User: The target is a MarR family transcriptional regulator from Halococcus: MSDVVELGVSLLANLDDDELDLATAIDRLETVTSDPHTTRTILDTAEKRGIIERADGRIRVRSGGFVRFERDVVTREGEFTCRRCGASITTGYFVQFDAGEHGPFGSSCIRKVIGRR

The starting binder is a nanobody: QVQLVESGGGLVQAGGTLKLSCAASGSISSFNIMAWYRQAPGKQRELVASITGGGTTHYADSVKGRFTISKDNAENTLYLRMNSLKPEDTAVYYCKAVRFYLRGSPVYWGQGTQVTVSS

Predicted structure:
């Protein structure tokens, strides 16, 4: 069982992007895991479930999900390190997926991780 | 338990170059993020650059194009190459390493190395 795999698949399932570079997708998945084997498992699982399609170094997102900030993002005050960029932050943003919570991020970094402008 | 030790700081003329090293007492391949921070007198500690376990880098706007973060997993060392140094880069530079666990995210800091850029 891998809670990390289900979290990564949830991230991919809820990207706002229609399509993105594989490298960009891997960069976003690095916020979930630093292990290349786990990253491969996430991508393989998402593809087998029809959440993504891979071709020519690109990923098409097939799920149609998206993050609603008012519903799906909570903030907490504390001392955090942003999972995307490593910055020290005092307000952490956390995305609430069915598979679990993902974060913390700074406010600009959470948008980049989920593909929101 | 991992210890981080910075070196390579010193006094340099504006426009000069320095390379900082951060030697870890253990494997760095398991860290999710390694980073350089700096703290100038009277200022808060700020992120300078970070690198993920997969090699993705991020830079503060004030150093972008002048500084390069890198790591060597075999030598368990993080680097910061600083070109075109300016007096405003004067600070104590700290190495940071973070591993994200499901519960808890231990953070390791070095003791810092002084960089002084004279005009």
């Amino acid at each position: 069982m891998s809670d990390v795999v289900e979290l990564g698949v949830s991230l991919l399932a809820n990207l706002d992007d229609d399509e993105l570079d594989l490298a960009t997708a891997i960069d976003r998945l690095e916020t979930v895991t630093s292990d290349p084997h786990t990253t491969r498992t996430i991508l393989d699982t998402a593809e087998k479930r029809g959440i993504i399609e891979r071709a020519d170094g690109r990923i098409r997102v097939r799920s149609g999900g998206f993050v609603r900030f008012e519903r799906d993002v909570v903030t907490r005050e504390g001392e955090f390190t942003c999972r995307r960029c490593g910055a020290s932050i005092t307000t952490g943003y956390f995305v609430q997926f069915d598979a679990g919570e993902h974060g913390p991020f700074g406010s600009s970094c959470i948008r980049k991780v989920i593909g929101r402008r | 338990q991992v210890q981080l030790v910075e070196s390579g700081g010193g006094l340099v003329q504006a426009g000069g170059t320095l390379k900082l090293s951060c030697a870890a007492s253990g494997s760095i391949s398991s860290f999710n993020i390694m980073a350089w921070y700096r703290q100038a007198p009277g200022k808060q500690r700020e992120l300078v650059a970070s690198i993920t376990g997969g090699g993705t880098t991020h830079y503060a706007d004030s150093v972008k194009g002048r500084f390069t973060i890198s790591k060597d997993n075999a030598e368990n060392t993080l680097y910061l190459r600083m070109n075109s140094l300016k007096p405003e880069d004067t600070a104590v530079y700290y190495c940071k390493a973070v591993r994200f666990y499901l519960r808890g995210s231990p953070v390791y800091w070095g003791q810092g190395t002084q960089v002084t850029v004279s005009s």

What is the site like?

Model: It centers on the target's strand and loop segment from Thr81 to Ser88, which includes Cys82, Arg83, Arg84 and Cys85. Phe94 and Glu101 lie in strands, while the acidic Asp27 and Glu30 are helical. Numbering is sequential along each chain, with no antibody scheme. All structures and outcomes here are predicted, not measured.

User: The first mutant is G53S/L102Y/P106E, with one edit in CDR2 and two in CDR3. How does it fare?

Model: It outperforms the start in silico and becomes the baseline. The start has no reliable placement on the target, but now Tyr102 rests against target Asp3 and Ser53 grazes target Glu30 and Ser34. Glu106 finds no lasting partner. The gain cannot be assigned to one edit.

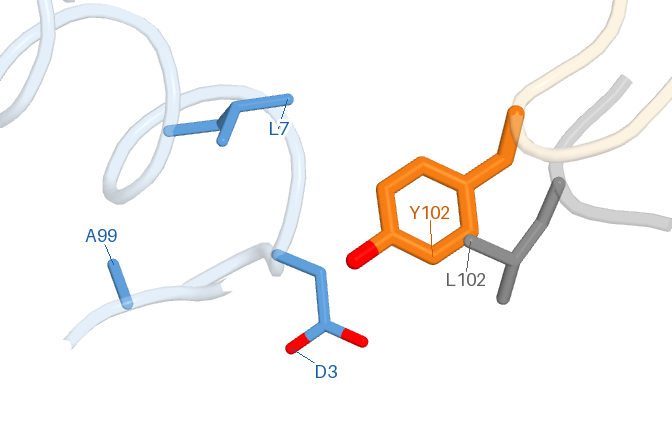
L102Y is shown near target Asp3, Leu7 and Ala99, with the old side chain gray, the new one orange and target residues blue. Only one of the repeated predictions is pictured each time, with dashes for its possible hydrogen bonds; the text counts only contacts that most of the models share.

User: What does F100R do in CDR3?

Model: It underperforms badly in silico. Phe100 packs against target Thr81 and Arg83, whereas the mutant has no dependable pose. Replacing a flat ring with a positive charge beside that arginine is a plausible cause.

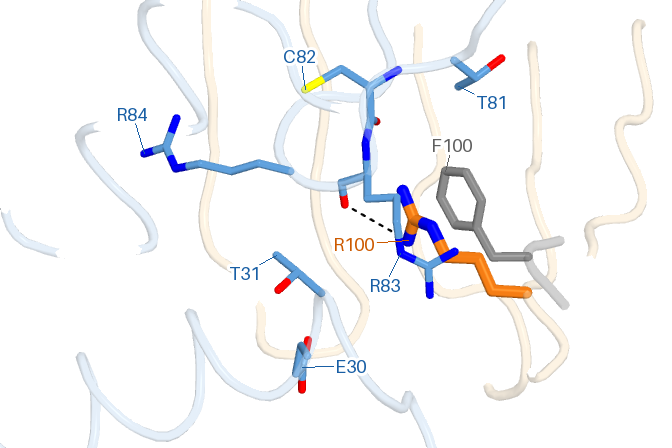
F100R is shown with target Thr81, Cys82, Arg83 and Arg84.

User: And S50D/F100I/Y101V, across CDR2 and CDR3?

Model: This also underperforms by a wide margin, with no settled placement. In the baseline, Ser50 hydrogen-bonds to the backbone of target Cys85, and the Tyr101 backbone bonds to target Arg83. The added charge, or the exchange of two rings for branched side chains, could be responsible.

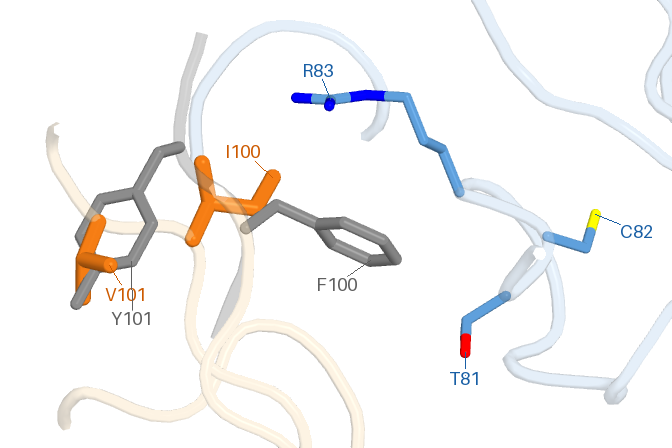
F100I/Y101V is overlaid on the baseline pose beside target Thr81, Cys82 and Arg83.

User: What about T56S/V107N, in the same two loops?

Model: The pair outperforms the baseline in silico and is kept. Ser56 preserves threonine's hydrogen bond to target Asp27. Where Val107 only brushes target Thr81, the Asn107 amide hydrogen-bonds to it, and Phe100 gains packing against target Cys82. A polar partner seems to suit that threonine, though neither edit is tested alone.

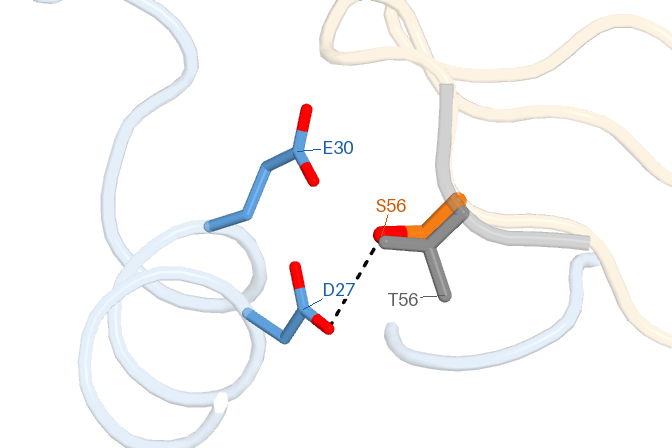
T56S appears with target Asp27 and Glu30.

User: How does I33V/S53H/G54F, in CDR1 and CDR2, compare?

Model: In silico, it underperforms heavily and cannot be placed with confidence. The baseline has Ile33 against target Cys85 and Gly86, while Ser53 and the Gly54 backbone hydrogen-bond to target Glu30. Two bulky rings may crowd that loop, and the shorter valine may pack less well.

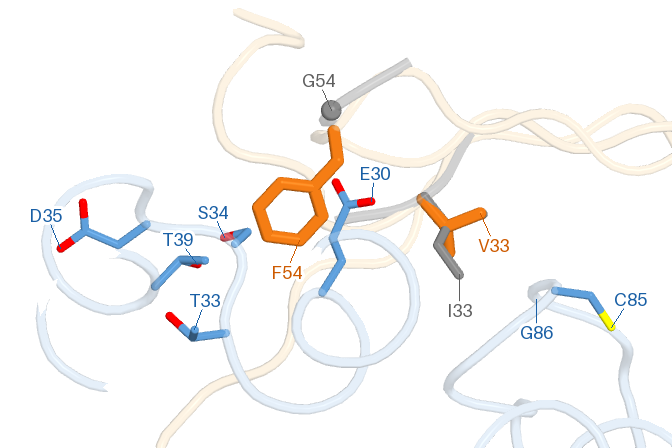
I33V/G54F is laid onto the baseline pose near target Glu30, Ser34, Cys85 and Gly86.

User: What happens with S53D/F100L/Y101L?

Model: It greatly underperforms the baseline, and no clear pose emerges. Asp53 would put a negative charge where serine bonds to target Glu30, and Leu100 removes the ring lying along target Thr81 to Arg83. Either might hurt, as might changing Tyr101.

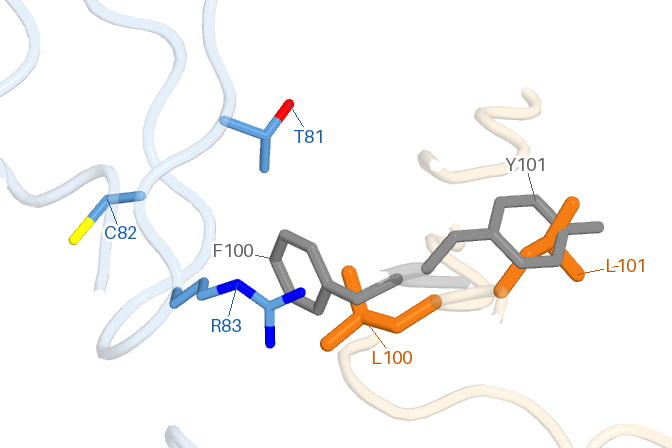
F100L/Y101L is superimposed on the baseline pose with target Thr81, Cys82 and Arg83.

User: And S53G with the CDR3 edit V98T?

Model: S53G/V98T outperforms in silico, so both edits carry forward. Gly53 gives up the hydrogen bond to target Glu30 and only skims it. Thr98 packs against target Thr81 as valine does, with a similar shape but an added hydroxyl. These contacts do not explain the gain.

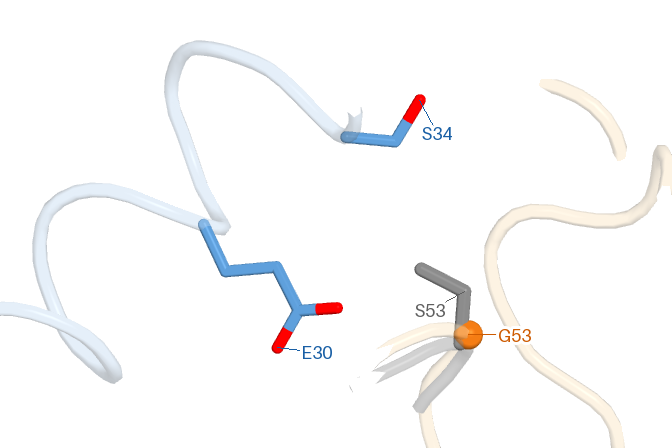
S53G is drawn beside target Glu30 and Ser34.

User: What does S50M do by itself?

Model: It underperforms severely in silico, leaving the pose uncertain. Methionine lacks the hydroxyl that bonds to the backbone of target Cys85, and its longer side chain may not fit so near the target's main chain.

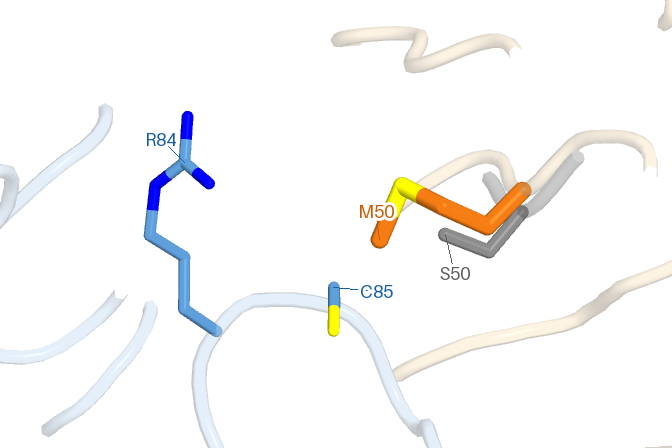
S50M is shown with target Arg84 and Cys85.

User: What about G53S alone?

Model: It comes out about level in silico, so Gly53 stays. Glycine lightly touches target Glu30, and serine adds only a glancing contact with target Ser34. This suggests that V98T accounts for the earlier gain from S53G/V98T.

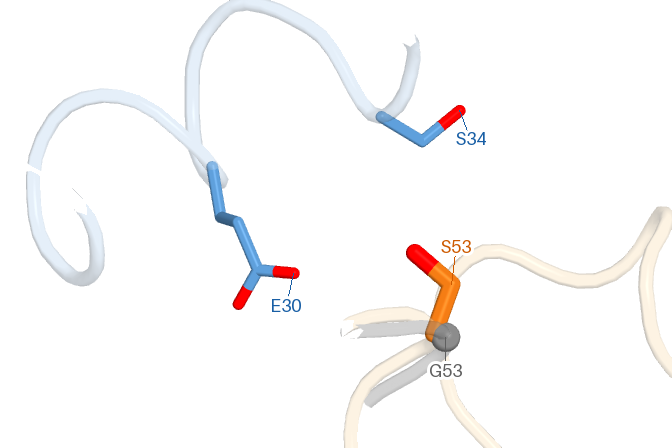
G53S appears next to target Glu30 and Ser34.

User: How does F100Y fare?

Model: The mutant underperforms by a large margin and has no trustworthy placement. Tyrosine adds just a hydroxyl to the ring that lies against target Thr81, Cys82 and Arg83, so this spot may tolerate little extra length or polarity.

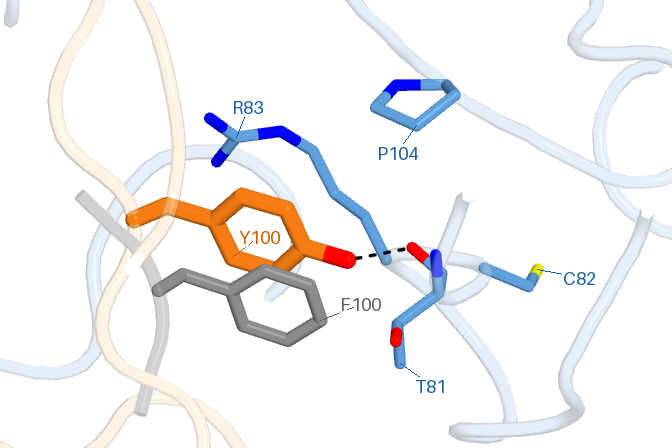
F100Y is drawn with target Thr81, Cys82, Arg83 and Pro104.

User: And G54A/Y102D/S105R, spanning CDR2 and CDR3?

Model: In silico it underperforms sharply, with the pose unresolved. In the baseline, Tyr102 and Ser105 only graze target Arg83 and Thr81, respectively, while the Gly54 backbone bonds to target Glu30. Alanine could distort that backbone, or the new charges could unsettle CDR3.

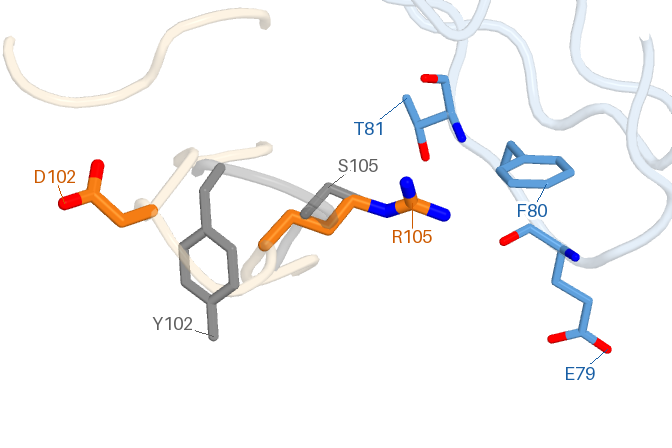
Y102D/S105R is overlaid on the baseline pose near target Glu79, Phe80 and Thr81.

User: What comes of R103L in CDR3?

Model: It outperforms the baseline in silico and is adopted. Arg103 has no consistent target contact, but Leu103 packs against target Phe94 and Glu101. Binder Tyr102 also gains a hydrogen bond to that glutamate's backbone. Leucine probably suits the nonpolar surface of the ring and the glutamate's carbon chain, settling the loop so its neighbor can bond.

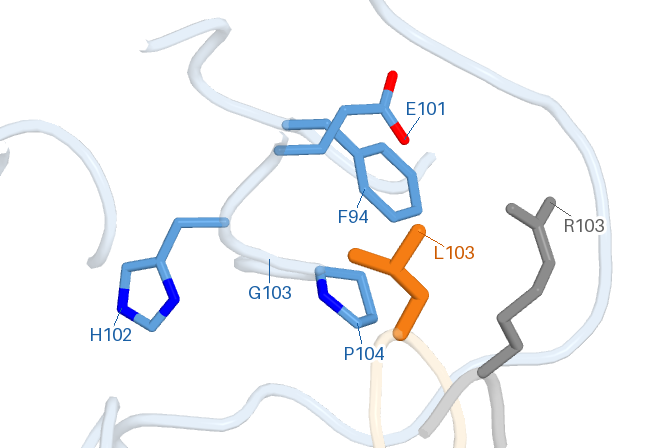
R103L is shown among target Phe94, Glu101, His102, Gly103 and Pro104.

User: How about S56P/T98L/L103S?

Model: That combination underperforms drastically and loses a definite pose. Proline lacks the hydroxyl that bonds to target Asp27, Leu98 adds bulk beside target Thr81, and Ser103 offers little to cover target Phe94. Any of these could contribute.

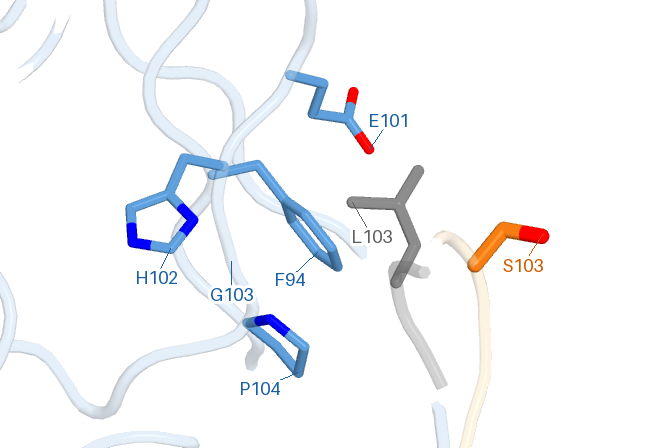
L103S appears with target Phe94 and Glu101 through Pro104.

User: What does F100Y do with Leu103 present?

Model: Again it strongly underperforms in silico, though this time it has a pose. Tyr100 packs against target Thr81 and Arg83, and trades packing on target Cys82 for a hydrogen bond to its backbone. Meanwhile, binder Lys96 loses its bond to target Ser88, and Thr98 its packing against target Thr81. The new bond apparently comes at the expense of the surrounding fit.

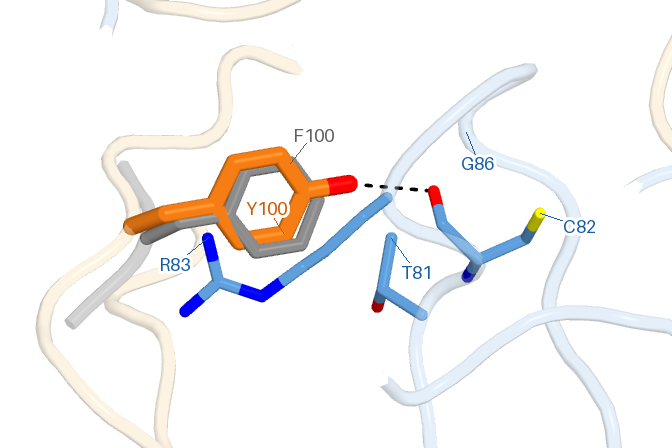
F100Y is shown beside target Thr81, Cys82, Arg83 and Gly86.

User: And Y101W/L103Y?

Model: It underperforms by a long way. Trp101 keeps the backbone bond to target Arg83, but Tyr103 leaves target Phe94 and merely brushes target Glu101. Binder Tyr102 loses its hydrogen bond too. A rigid ring may fit poorly where leucine sits.

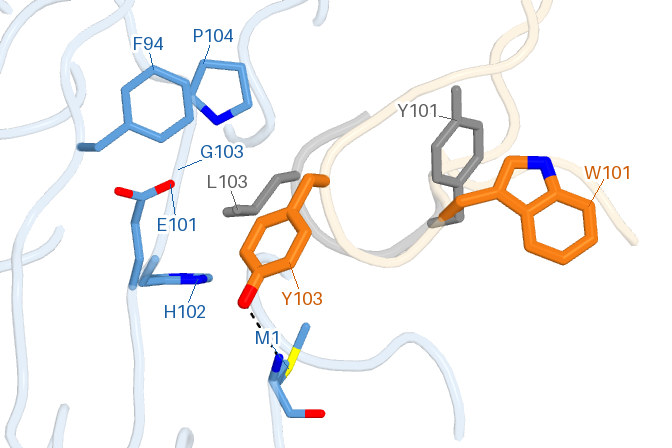
Y101W/L103Y is drawn with target Phe94, Glu101 and His102.

User: How does Y101W/L103Q compare with the baseline?

Model: It underperforms in silico, though less steeply. The backbone bond to target Arg83 survives, but Gln103 makes no stable contact and Tyr102 again loses its bond to target Glu101. Glutamine may be too polar for this patch, although Trp101 could share the blame.

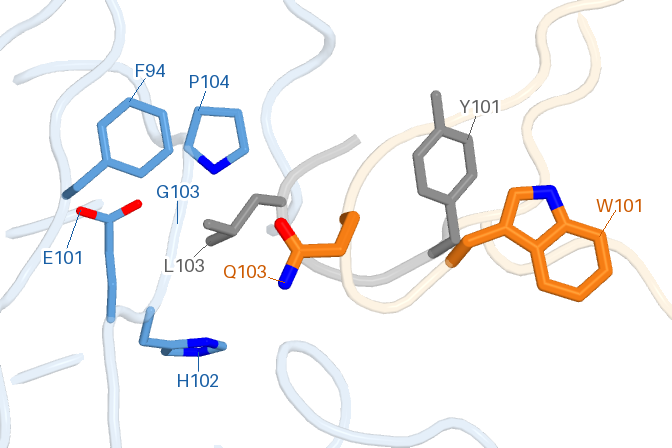
Y101W/L103Q appears near target Phe94, Glu101 and Pro104.

User: What about F100V/Y101W/L103M?

Model: This mutant underperforms greatly, with no reliable docking. Valine is probably too small to replace the ring along target Thr81 to Arg83, and methionine may not reproduce leucine's fit at target Phe94. The edits' effects cannot be separated.

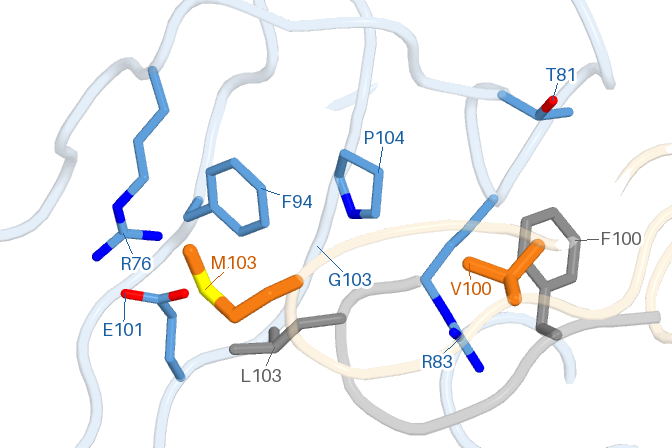
F100V/L103M is shown with target Thr81, Arg83, Phe94 and Glu101.

User: What is the result of Y101F/Y102L?

Model: In silico, the pair underperforms. Phe101 retains the backbone bond to target Arg83. Leu102 only grazes that arginine and loses tyrosine's bond to the target Glu101 backbone, while the unchanged Leu103 comes away from target Phe94 and Glu101. Binder positions 102 and 103 seem to support each other.

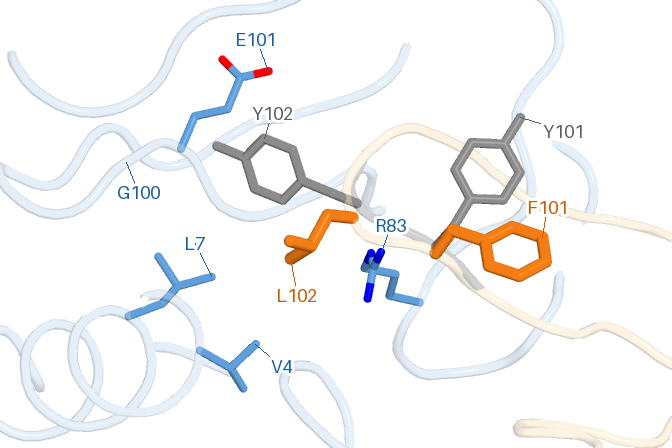
Y101F/Y102L is drawn near target Leu7, Arg83, Gly100 and Glu101.

User: And S50R?

Model: It underperforms heavily in silico. Serine's bond to the target Cys85 backbone gives way to a positive charge near target Arg84, which probably repels it. Binder Ile33 loses its packing against target Gly86, and framework Tyr37 loses its bonds to target Ser88. A new bond from binder Ser105 to target Thr81 does not compensate.

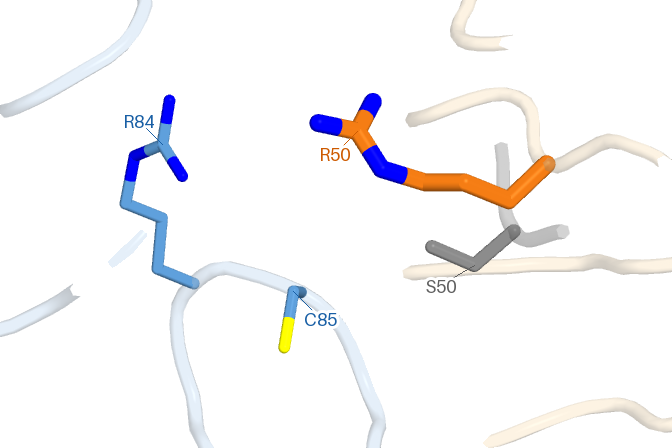
S50R appears beside target Arg84 and Cys85.

User: Which design is best overall?

Model: The baseline reached with R103L, which far outperforms the start in silico and has a confidently predicted interface. It carries T56S/V98T/L102Y/R103L/P106E/V107N, with position 53 back to glycine.

Its sequence is: QVQLVESGGGLVQAGGTLKLSCAASGSISSFNIMAWYRQAPGKQRELVASITGGGSTHYADSVKGRFTISKDNAENTLYLRMNSLKPEDTAVYYCKATRFYYLGSENYWGQGTQVTVSS

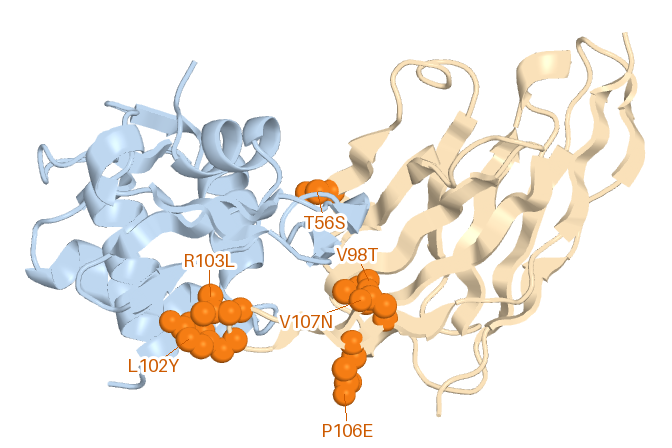
The whole final complex shows the target in pale blue and the binder in pale orange, with side chains that differ from the start as orange spheres.

User: What does this target want from a binder?

Model: The predictions favor a close fit along target Thr81 to Ser88. On the binder, that means a plain aromatic ring at Phe100 and a small hydroxyl at Ser50, with polar Lys96, Thr98 and Asn107 around target Thr81. Binder Ile33, Leu47 and His58 add packing, while Tyr37 and the Tyr101 backbone add hydrogen bonds.

Beyond that segment, they favor aliphatic Leu103 against target Phe94, with Tyr102 bonding to the target Glu101 backbone. The binder's small Thr52, Gly54 and Ser56 supply hydrogen bonds to the target's acidic Glu30 and Asp27, and position 53 accepts glycine or serine.

They argue most directly against long side chains at binder position 50, and against arginine or even tyrosine at 100. Less certainly, since those edits come in combinations, they disfavor bulk at 53 and 54, negative charge at 53, and replacing Tyr102 or Leu103.